# Mutations in a nanobody designed against a Corynebacterium methyltransferase

The target was a SAM-dependent methyltransferase from Corynebacterium.

Target sequence: MTSPELQNILNNYWSGRAEAYHLNQTQSERAQFERPIWEKVWSKALPIVSEEAVKVLDLGCGAGYVTHLLSDCGYETIGVDGSEEMINQATQENGLRRSTGRATAIFQVGDAHDPEFREGSFDAITSRYVLWTLLDPQAAINRWVSLLKPGGVIACVDAAWYPKGIDAGTEVDSVDGPSAFVETYTPELLRNLPMSTTSTGHNFAELFHNAGLKEVTLTPIEGLAELDQRFGLSPGHESTPQFLFRGIKSS

Starting nanobody, numbered sequentially: QVKLEESGGGLVQAGRSLRLSCAASEHLNRFYELGWFRQAPGKERESVAVIGWGGISTSYADSVKGRFTISRDNAKKTLYLQMNSLKPEDTAVYYCAAEHIRSDGEKSWGQGTQVTVSS

Predicted structure:
Amino acid sequence: MTSPELQNILNNYWSGRAEAYHLNQTQSERAQFERPIWEKVWSKALPIVSEEAVKVLDLGCGAGYVTHLLSDCGYETIGVDGSEEMINQATQENGLRRSTGRATAIFQVGDAHDPEFREGSFDAITSRYVLWTLLDPQAAINRWVSLLKPGGVIACVDAAWYPKGIDAGTEVDSVDGPSAFVETYTPELLRNLPMSTTSTGHNFAELFHNAGLKEVTLTPIEGLAELDQRFGLSPGHESTPQFLFRGIKSS
Amino acid sequence: QVKLEESGGGLVQAGRSLRLSCAASEHLNRFYELGWFRQAPGKERESVAVIGWGGISTSYADSVKGRFTISRDNAKKTLYLQMNSLKPEDTAVYYCAAEHIRSDGEKSWGQGTQVTVSS
């Protein structure tokens, strides 16, 4: 199966989940306790907002959770995702935000491996829960570095989710039913996703080093394990440490 | 160092409202957390209301939930506390506090403003 065919399979799966994913991230009981954790993560990772605009590109933005959060915090933010339905959900949220006077962001459909922007356009690039499911994560990170201004920041969040792979007992909340995730993330697909079954978070930081980023850090994210214990996890999942991976483009 | 200046305190009859203001010397998005605290005579200082980075996440003490509203105005660099349906138990010195996004948990404090609620 070719890389474009694999990418279409991934995009189709996430398009089918877009509305449920958005509602879960924004309206679940857990969501209200989780937002302060993400506010702390991004406030530590990103350049301080000032009178000059700080431009952020959020890659693999999904329904726009991170993109919108950063817009609330004063960043000029663009979200990109390969799924049209994810972008539709993110864009509908702009309408709701305008009606209540909240900040909005720009969203567009695009490929995280090769986002269509000019080199040196952004002060920072973010990605949450994306690196594990990229077909060519090193090529993606290399391209992301080219989109940064000198001194710009890349900040990604991910984890070693599936070191033992994905089996029939693994579930992710979905309107398509519990088997849709397992039927999409087959052993064949996982073999084409270099970061999907990594056993350690350090393999994500190696992408940053290989791209020539400086001051690369890997920082555990506090508070998420406590929420996992309080609210539970989807079947087939374990509470997994999550990390912020941060690096700086040379001046 | 950030400077915080409270205003709007005073003497008010129970059941009435007051609005406290706190002017900050820096843009509010430089603070991970902004809040109102209060200290009644003979009691420890307690959190009343907190608003997070970006102005969306809020938290309230149980004793004030539904009566008090925290908000902020970025253009004016000002934090607000709208206090409705005031009770004599709300009598205290009210403090504005801010935690900078680059601090290690340290808060900057205002001088405080007295709120006295008469029955």

All structures were modeled, and every binding effect is a prediction rather than a measurement.

1. The predicted effect of G54A/R102L on binding, judged against the starting baseline, was a large reduction. Binder G54 in CDR2 had grazed target D72 and C73. Binder R102 in CDR3 had hydrogen-bonded to the backbone of target S43 and L46, which a leucine side chain cannot do, and rested against I48. The design had no reliable pose, leaving the cause uncertain.

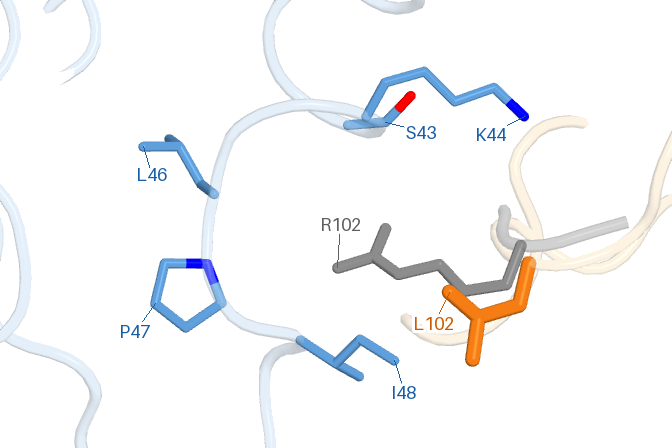
R102L overlaid on the baseline pose near target S43, L46 and I48, with the old side chain gray, the new one orange and target residues blue. These views use one predicted model apiece and draw its polar contacts as dashes; the discussion ignores those that don't recur across predictions.

2. With Y32V/S57R, modeled binding improved over the baseline. In CDR1, V32 kept tyrosine's packing against target E39 and K40 but lost its hydrogen bond to the P36 backbone. In CDR2, R57 replaced serine's hydrogen bond to target E39 with a salt bridge and reached R35 and P36. Binder W53 and E99 also gained contacts, while N29, I101 and R102 lost some. The new charge pairing may have helped, although neither mutation was tested alone. This design became the baseline.

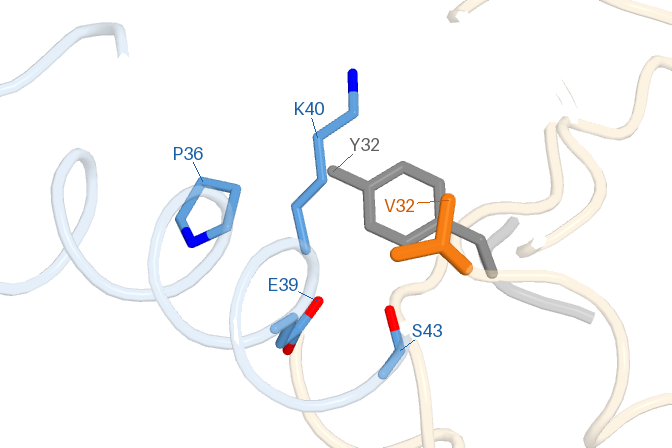
Y32V beside target P36, E39 and K40.

3. Predicted affinity for W53Y/G54L fell sharply. Binder W53 in CDR2 had lain against target E39, W42, S43, L69, L70, C73 and Y75, a largely hydrophobic patch. The smaller tyrosine might cover it less well, and leucine might crowd target D72 and C73, but no dependable complex emerged to confirm either idea.

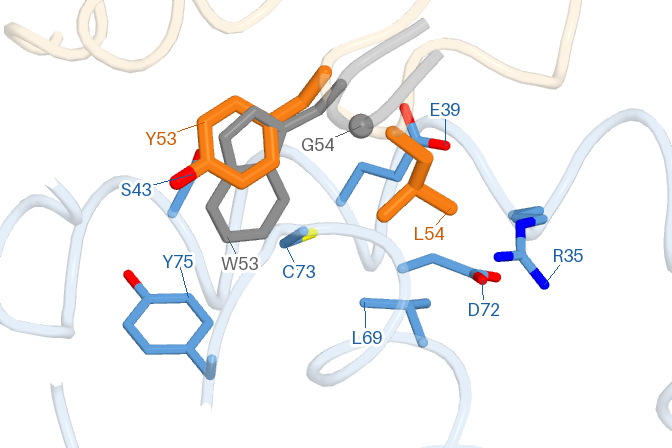
W53Y/G54L near target E39, L69, C73 and Y75.

4. On this prediction, G54L/I56L would make binding much weaker. Binder I56 in CDR2 had contacted target D72 and R102, and its placement became uncertain along with the rest of the nanobody. Since leucine preserves isoleucine's size and hydrophobicity, the bulk added at position 54 was the likelier cause.

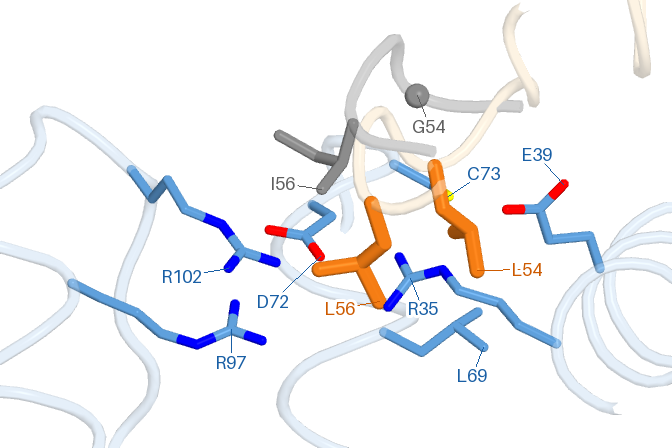
G54L/I56L overlaid on the baseline pose near target D72, C73 and R102.

5. The computed effect of V32W/I101Q was a large improvement in binding. W32 extended the packing on target E39 and K40 to S43. In CDR3, I101 had touched only target S43, whereas Q101 also met I48 and hydrogen-bonded to Y75 and the backbone of S43 and V49. Binder N29 and R30 gained contacts with target V49, though E99 lost its salt bridge to target K40. A broad ring and an amide able to donate and accept hydrogen bonds plausibly suited this partly polar surface. Both were carried forward.

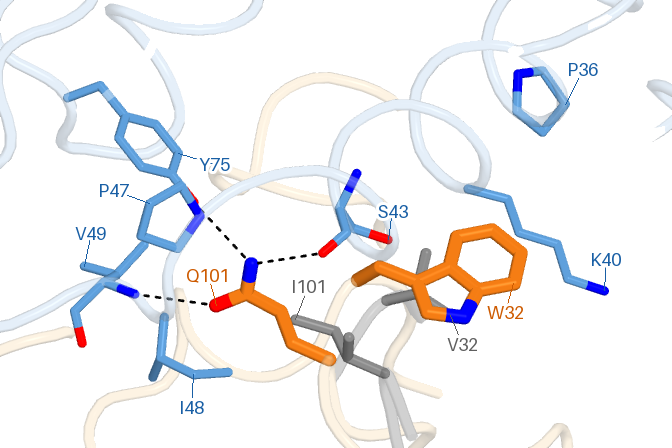
V32W/I101Q among target K40, S43, I48, V49 and Y75.

6. With N29T/R57V, predicted binding deteriorated greatly. Binder N29 in CDR1 had touched target V49 and C73 and hydrogen-bonded to the C73 backbone. Threonine has less reach, and valine could not reproduce R57's salt bridge to target E39. Either change could explain why the model found no convincing arrangement.

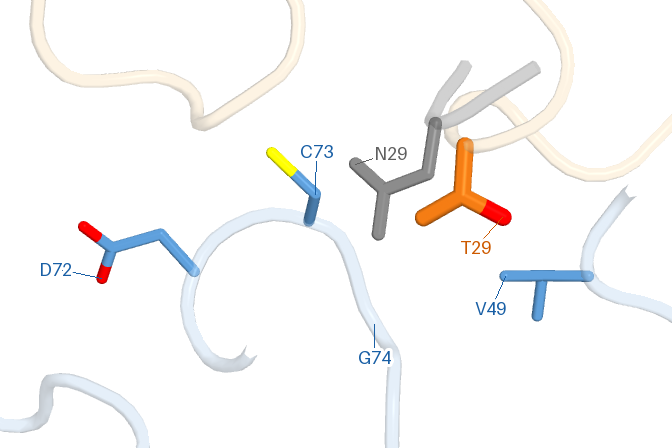
N29T near target V49 and C73.

7. Predicted affinity for G52R/G54F dropped steeply, and the pose was unresolved. These CDR2 glycines had lightly touched the target, G52 at E39 and G54 at D72 and C73. Large side chains may have crowded the interface or distorted the loop, outweighing any attraction between arginine and E39.

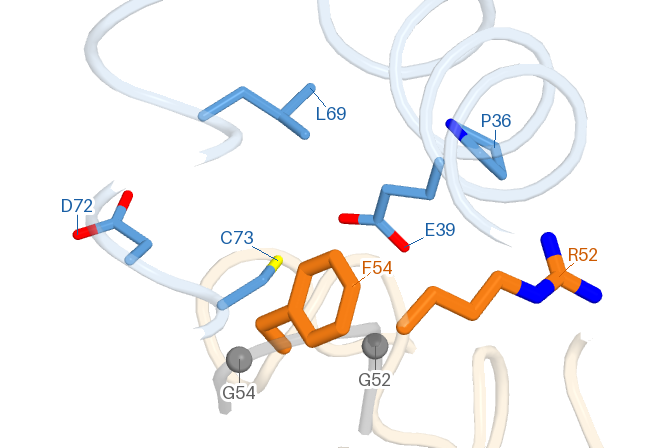
G52R/G54F overlaid on the baseline pose near target E39, D72 and C73.

8. As modeled, G54S/E99D would make binding far weaker, with no trustworthy placement. Binder E99 in CDR3 had formed a salt bridge with target K44, which the shorter aspartate might not reach. Alternatively, position 54 may need glycine's flexibility or lack of bulk, since every design replacing it had fared badly.

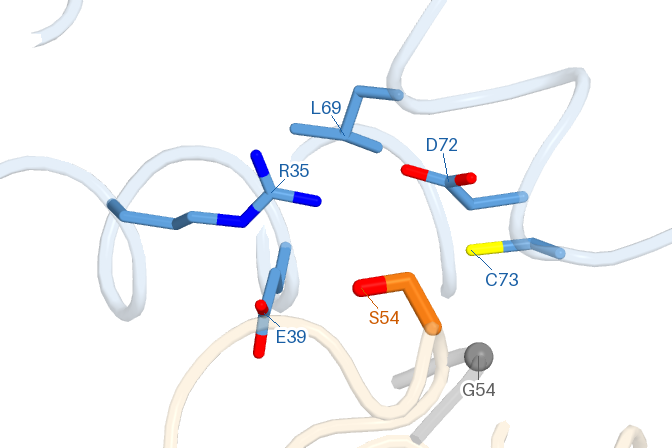
G54S overlaid on the baseline pose near target D72 and C73.

9. The predicted effect of W53H/R57K was a severe reduction in binding. Histidine offered the hydrophobic patch around target W42 and L70 a smaller, more polar ring. Lysine kept the charge that had paired with target E39, but with fewer hydrogen-bonding options. Without a credible pose, their contributions could not be separated.

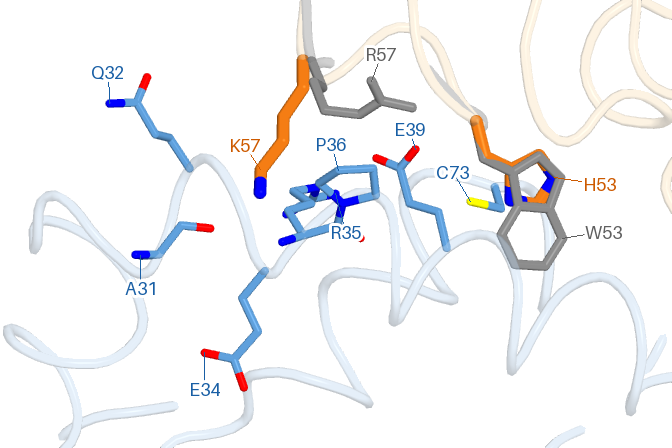
W53H/R57K overlaid on the baseline pose near target P36, E39 and C73.

10. With R102H/G105N, both in CDR3, computed binding improved. Binder R102 had by then touched only target I48, while H102 added packing on K44 and a hydrogen bond to the L46 backbone. G105 had lacked a stable contact, but N105 hydrogen-bonded to target K40. Binder H100 exchanged its backbone hydrogen bond to target K44 for packing on I48. Neutral polar groups may have suited this lysine-bearing surface, and the design became the baseline.

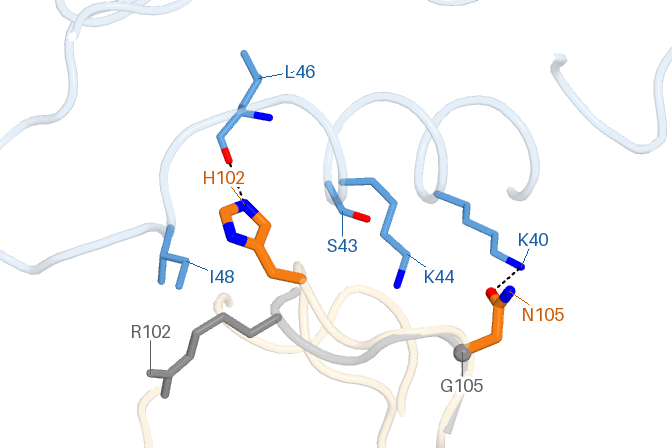
R102H/G105N beside target K40, K44, L46 and I48.

11. Predicted affinity for G52L/S103L went down markedly, and no well-defined complex formed. Binder S103 in CDR3 had hydrogen-bonded to target K44 through both backbone and side chain. Leucine removed its hydroxyl, while the other leucine added bulk near target E39, and either could have been responsible.

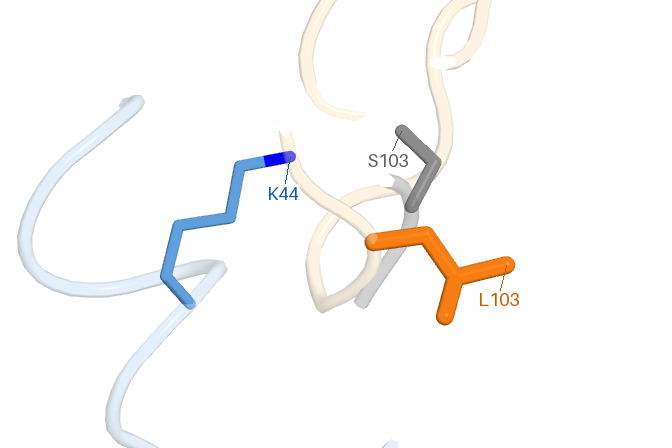
S103L overlaid on the baseline pose beside target K44.

12. On this prediction, R30K/N105R would make binding weaker. In CDR1, K30 lay against target I48 and V49 but lacked arginine's hydrogen bond to the V49 backbone. R105 gained a salt bridge with target E222, yet replaced the hydrogen bond to K40 with a close approach of like charges. The new bridge apparently did not offset these costs.

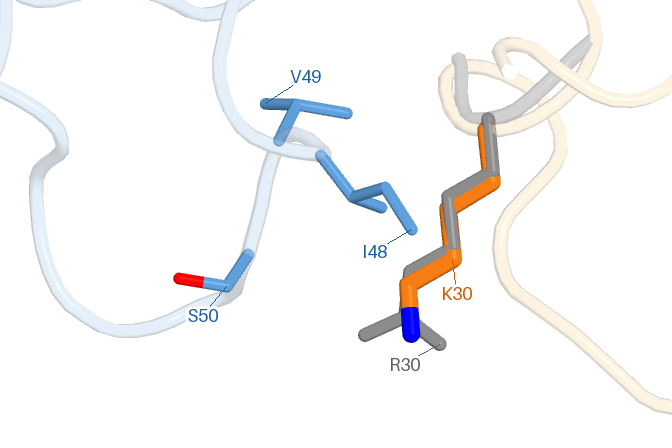
R30K beside target I48 and V49.

13. The modeled effect of H100V/S103N was a large reduction in binding. Neither new CDR3 residue held a lasting contact, so H100's packing on target I48 and S103's hydrogen bonds to K44 disappeared. Binder H102 gained a hydrogen bond to the K44 backbone, but N29 lost its bond to target C73 and W53 lost contact with L69 and L70. The disturbance thus seemed to spread across the interface.

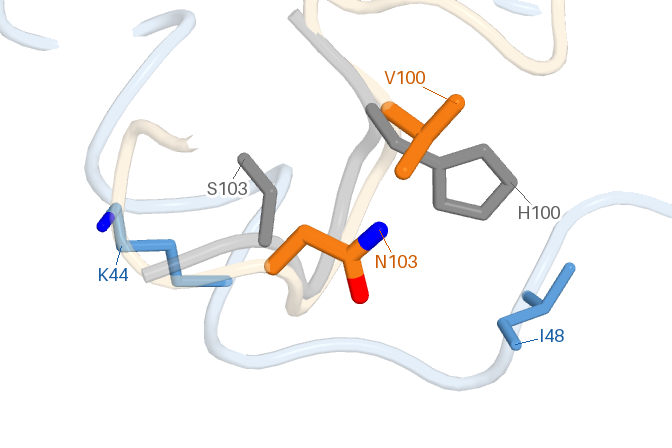
H100V/S103N near target K44 and I48.

14. With W53L/Q101Y, predicted binding deteriorated sharply and the nanobody's position became uncertain. Leucine was hydrophobic but perhaps too small for the patch W53 had covered. The bulkier tyrosine was unlikely to reproduce glutamine's hydrogen bonds to target S43, V49 and Y75.

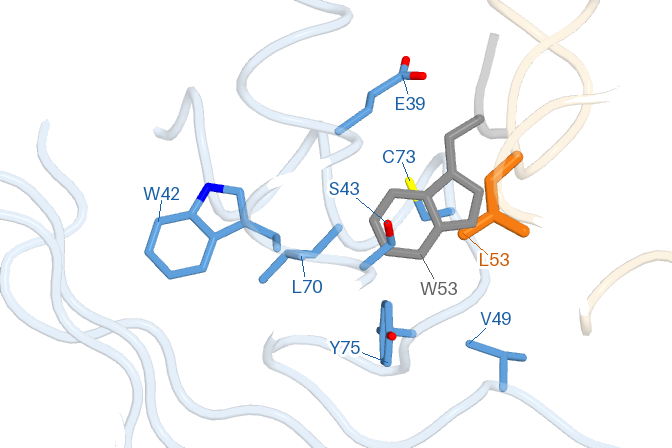
W53L near target W42, L70, C73 and Y75.

15. Predicted affinity for W32D/I56R fell substantially, with no reliable binding mode. Aspartate removed the ring lying on target E39, K40 and S43 and put a negative charge near E39. Binder I56 had contacted target R35, D72 and R102, so arginine risked repulsion from the two basic residues despite the nearby acid.

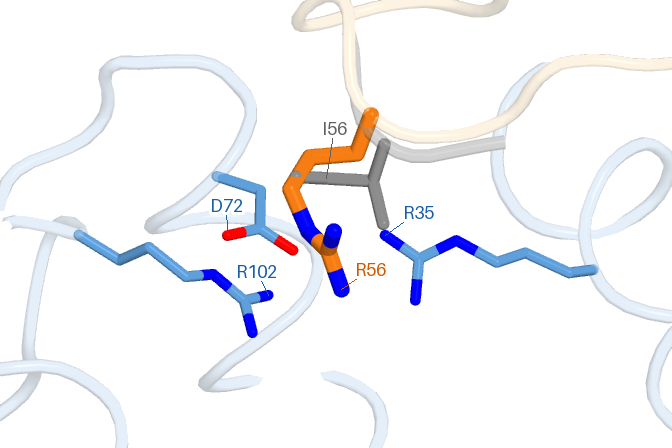
I56R overlaid on the baseline pose near target R35, D72 and R102.

Design 10 was the best overall. It carried Y32W/S57R/I101Q/R102H/G105N, had a confidently modeled interface and was predicted to bind far better than the starting nanobody.

Final sequence: QVKLEESGGGLVQAGRSLRLSCAASEHLNRFWELGWFRQAPGKERESVAVIGWGGIRTSYADSVKGRFTISRDNAKKTLYLQMNSLKPEDTAVYYCAAEHQHSDNEKSWGQGTQVTVSS

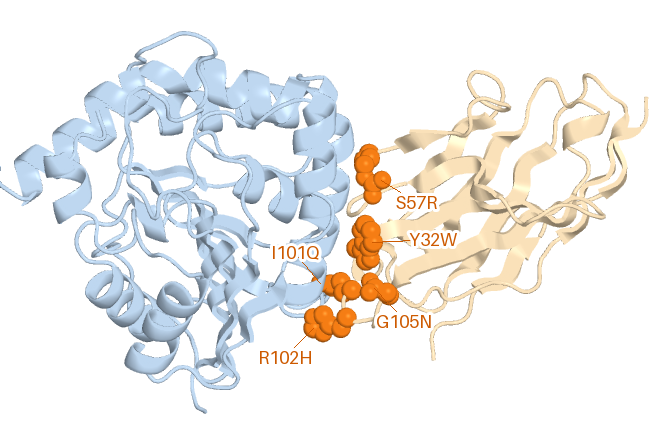
The final complex, with the target pale blue, the binder pale orange and side chains that differ from the start as orange spheres.

Because mutations came in pairs, individual preferences remained inferences. The predictions favored large aromatics on the binder, with W53 over target W42, L69, L70, C73 and Y75, and W32 against E39, K40 and S43. They favored binder R57 and E99 opposite the charges of target E39 and K44, and hydrophobic I56 near D72. Elsewhere they favored hydrogen-bonding side chains: binder N29, R30, Q101 and H102 for exposed target backbone, and S103 and N105 for target K44 and K40, with H100 resting on I48. They disfavored replacing binder G52 or G54, shrinking W53, enlarging S103 and placing like charges beside target R35, E39 or K40.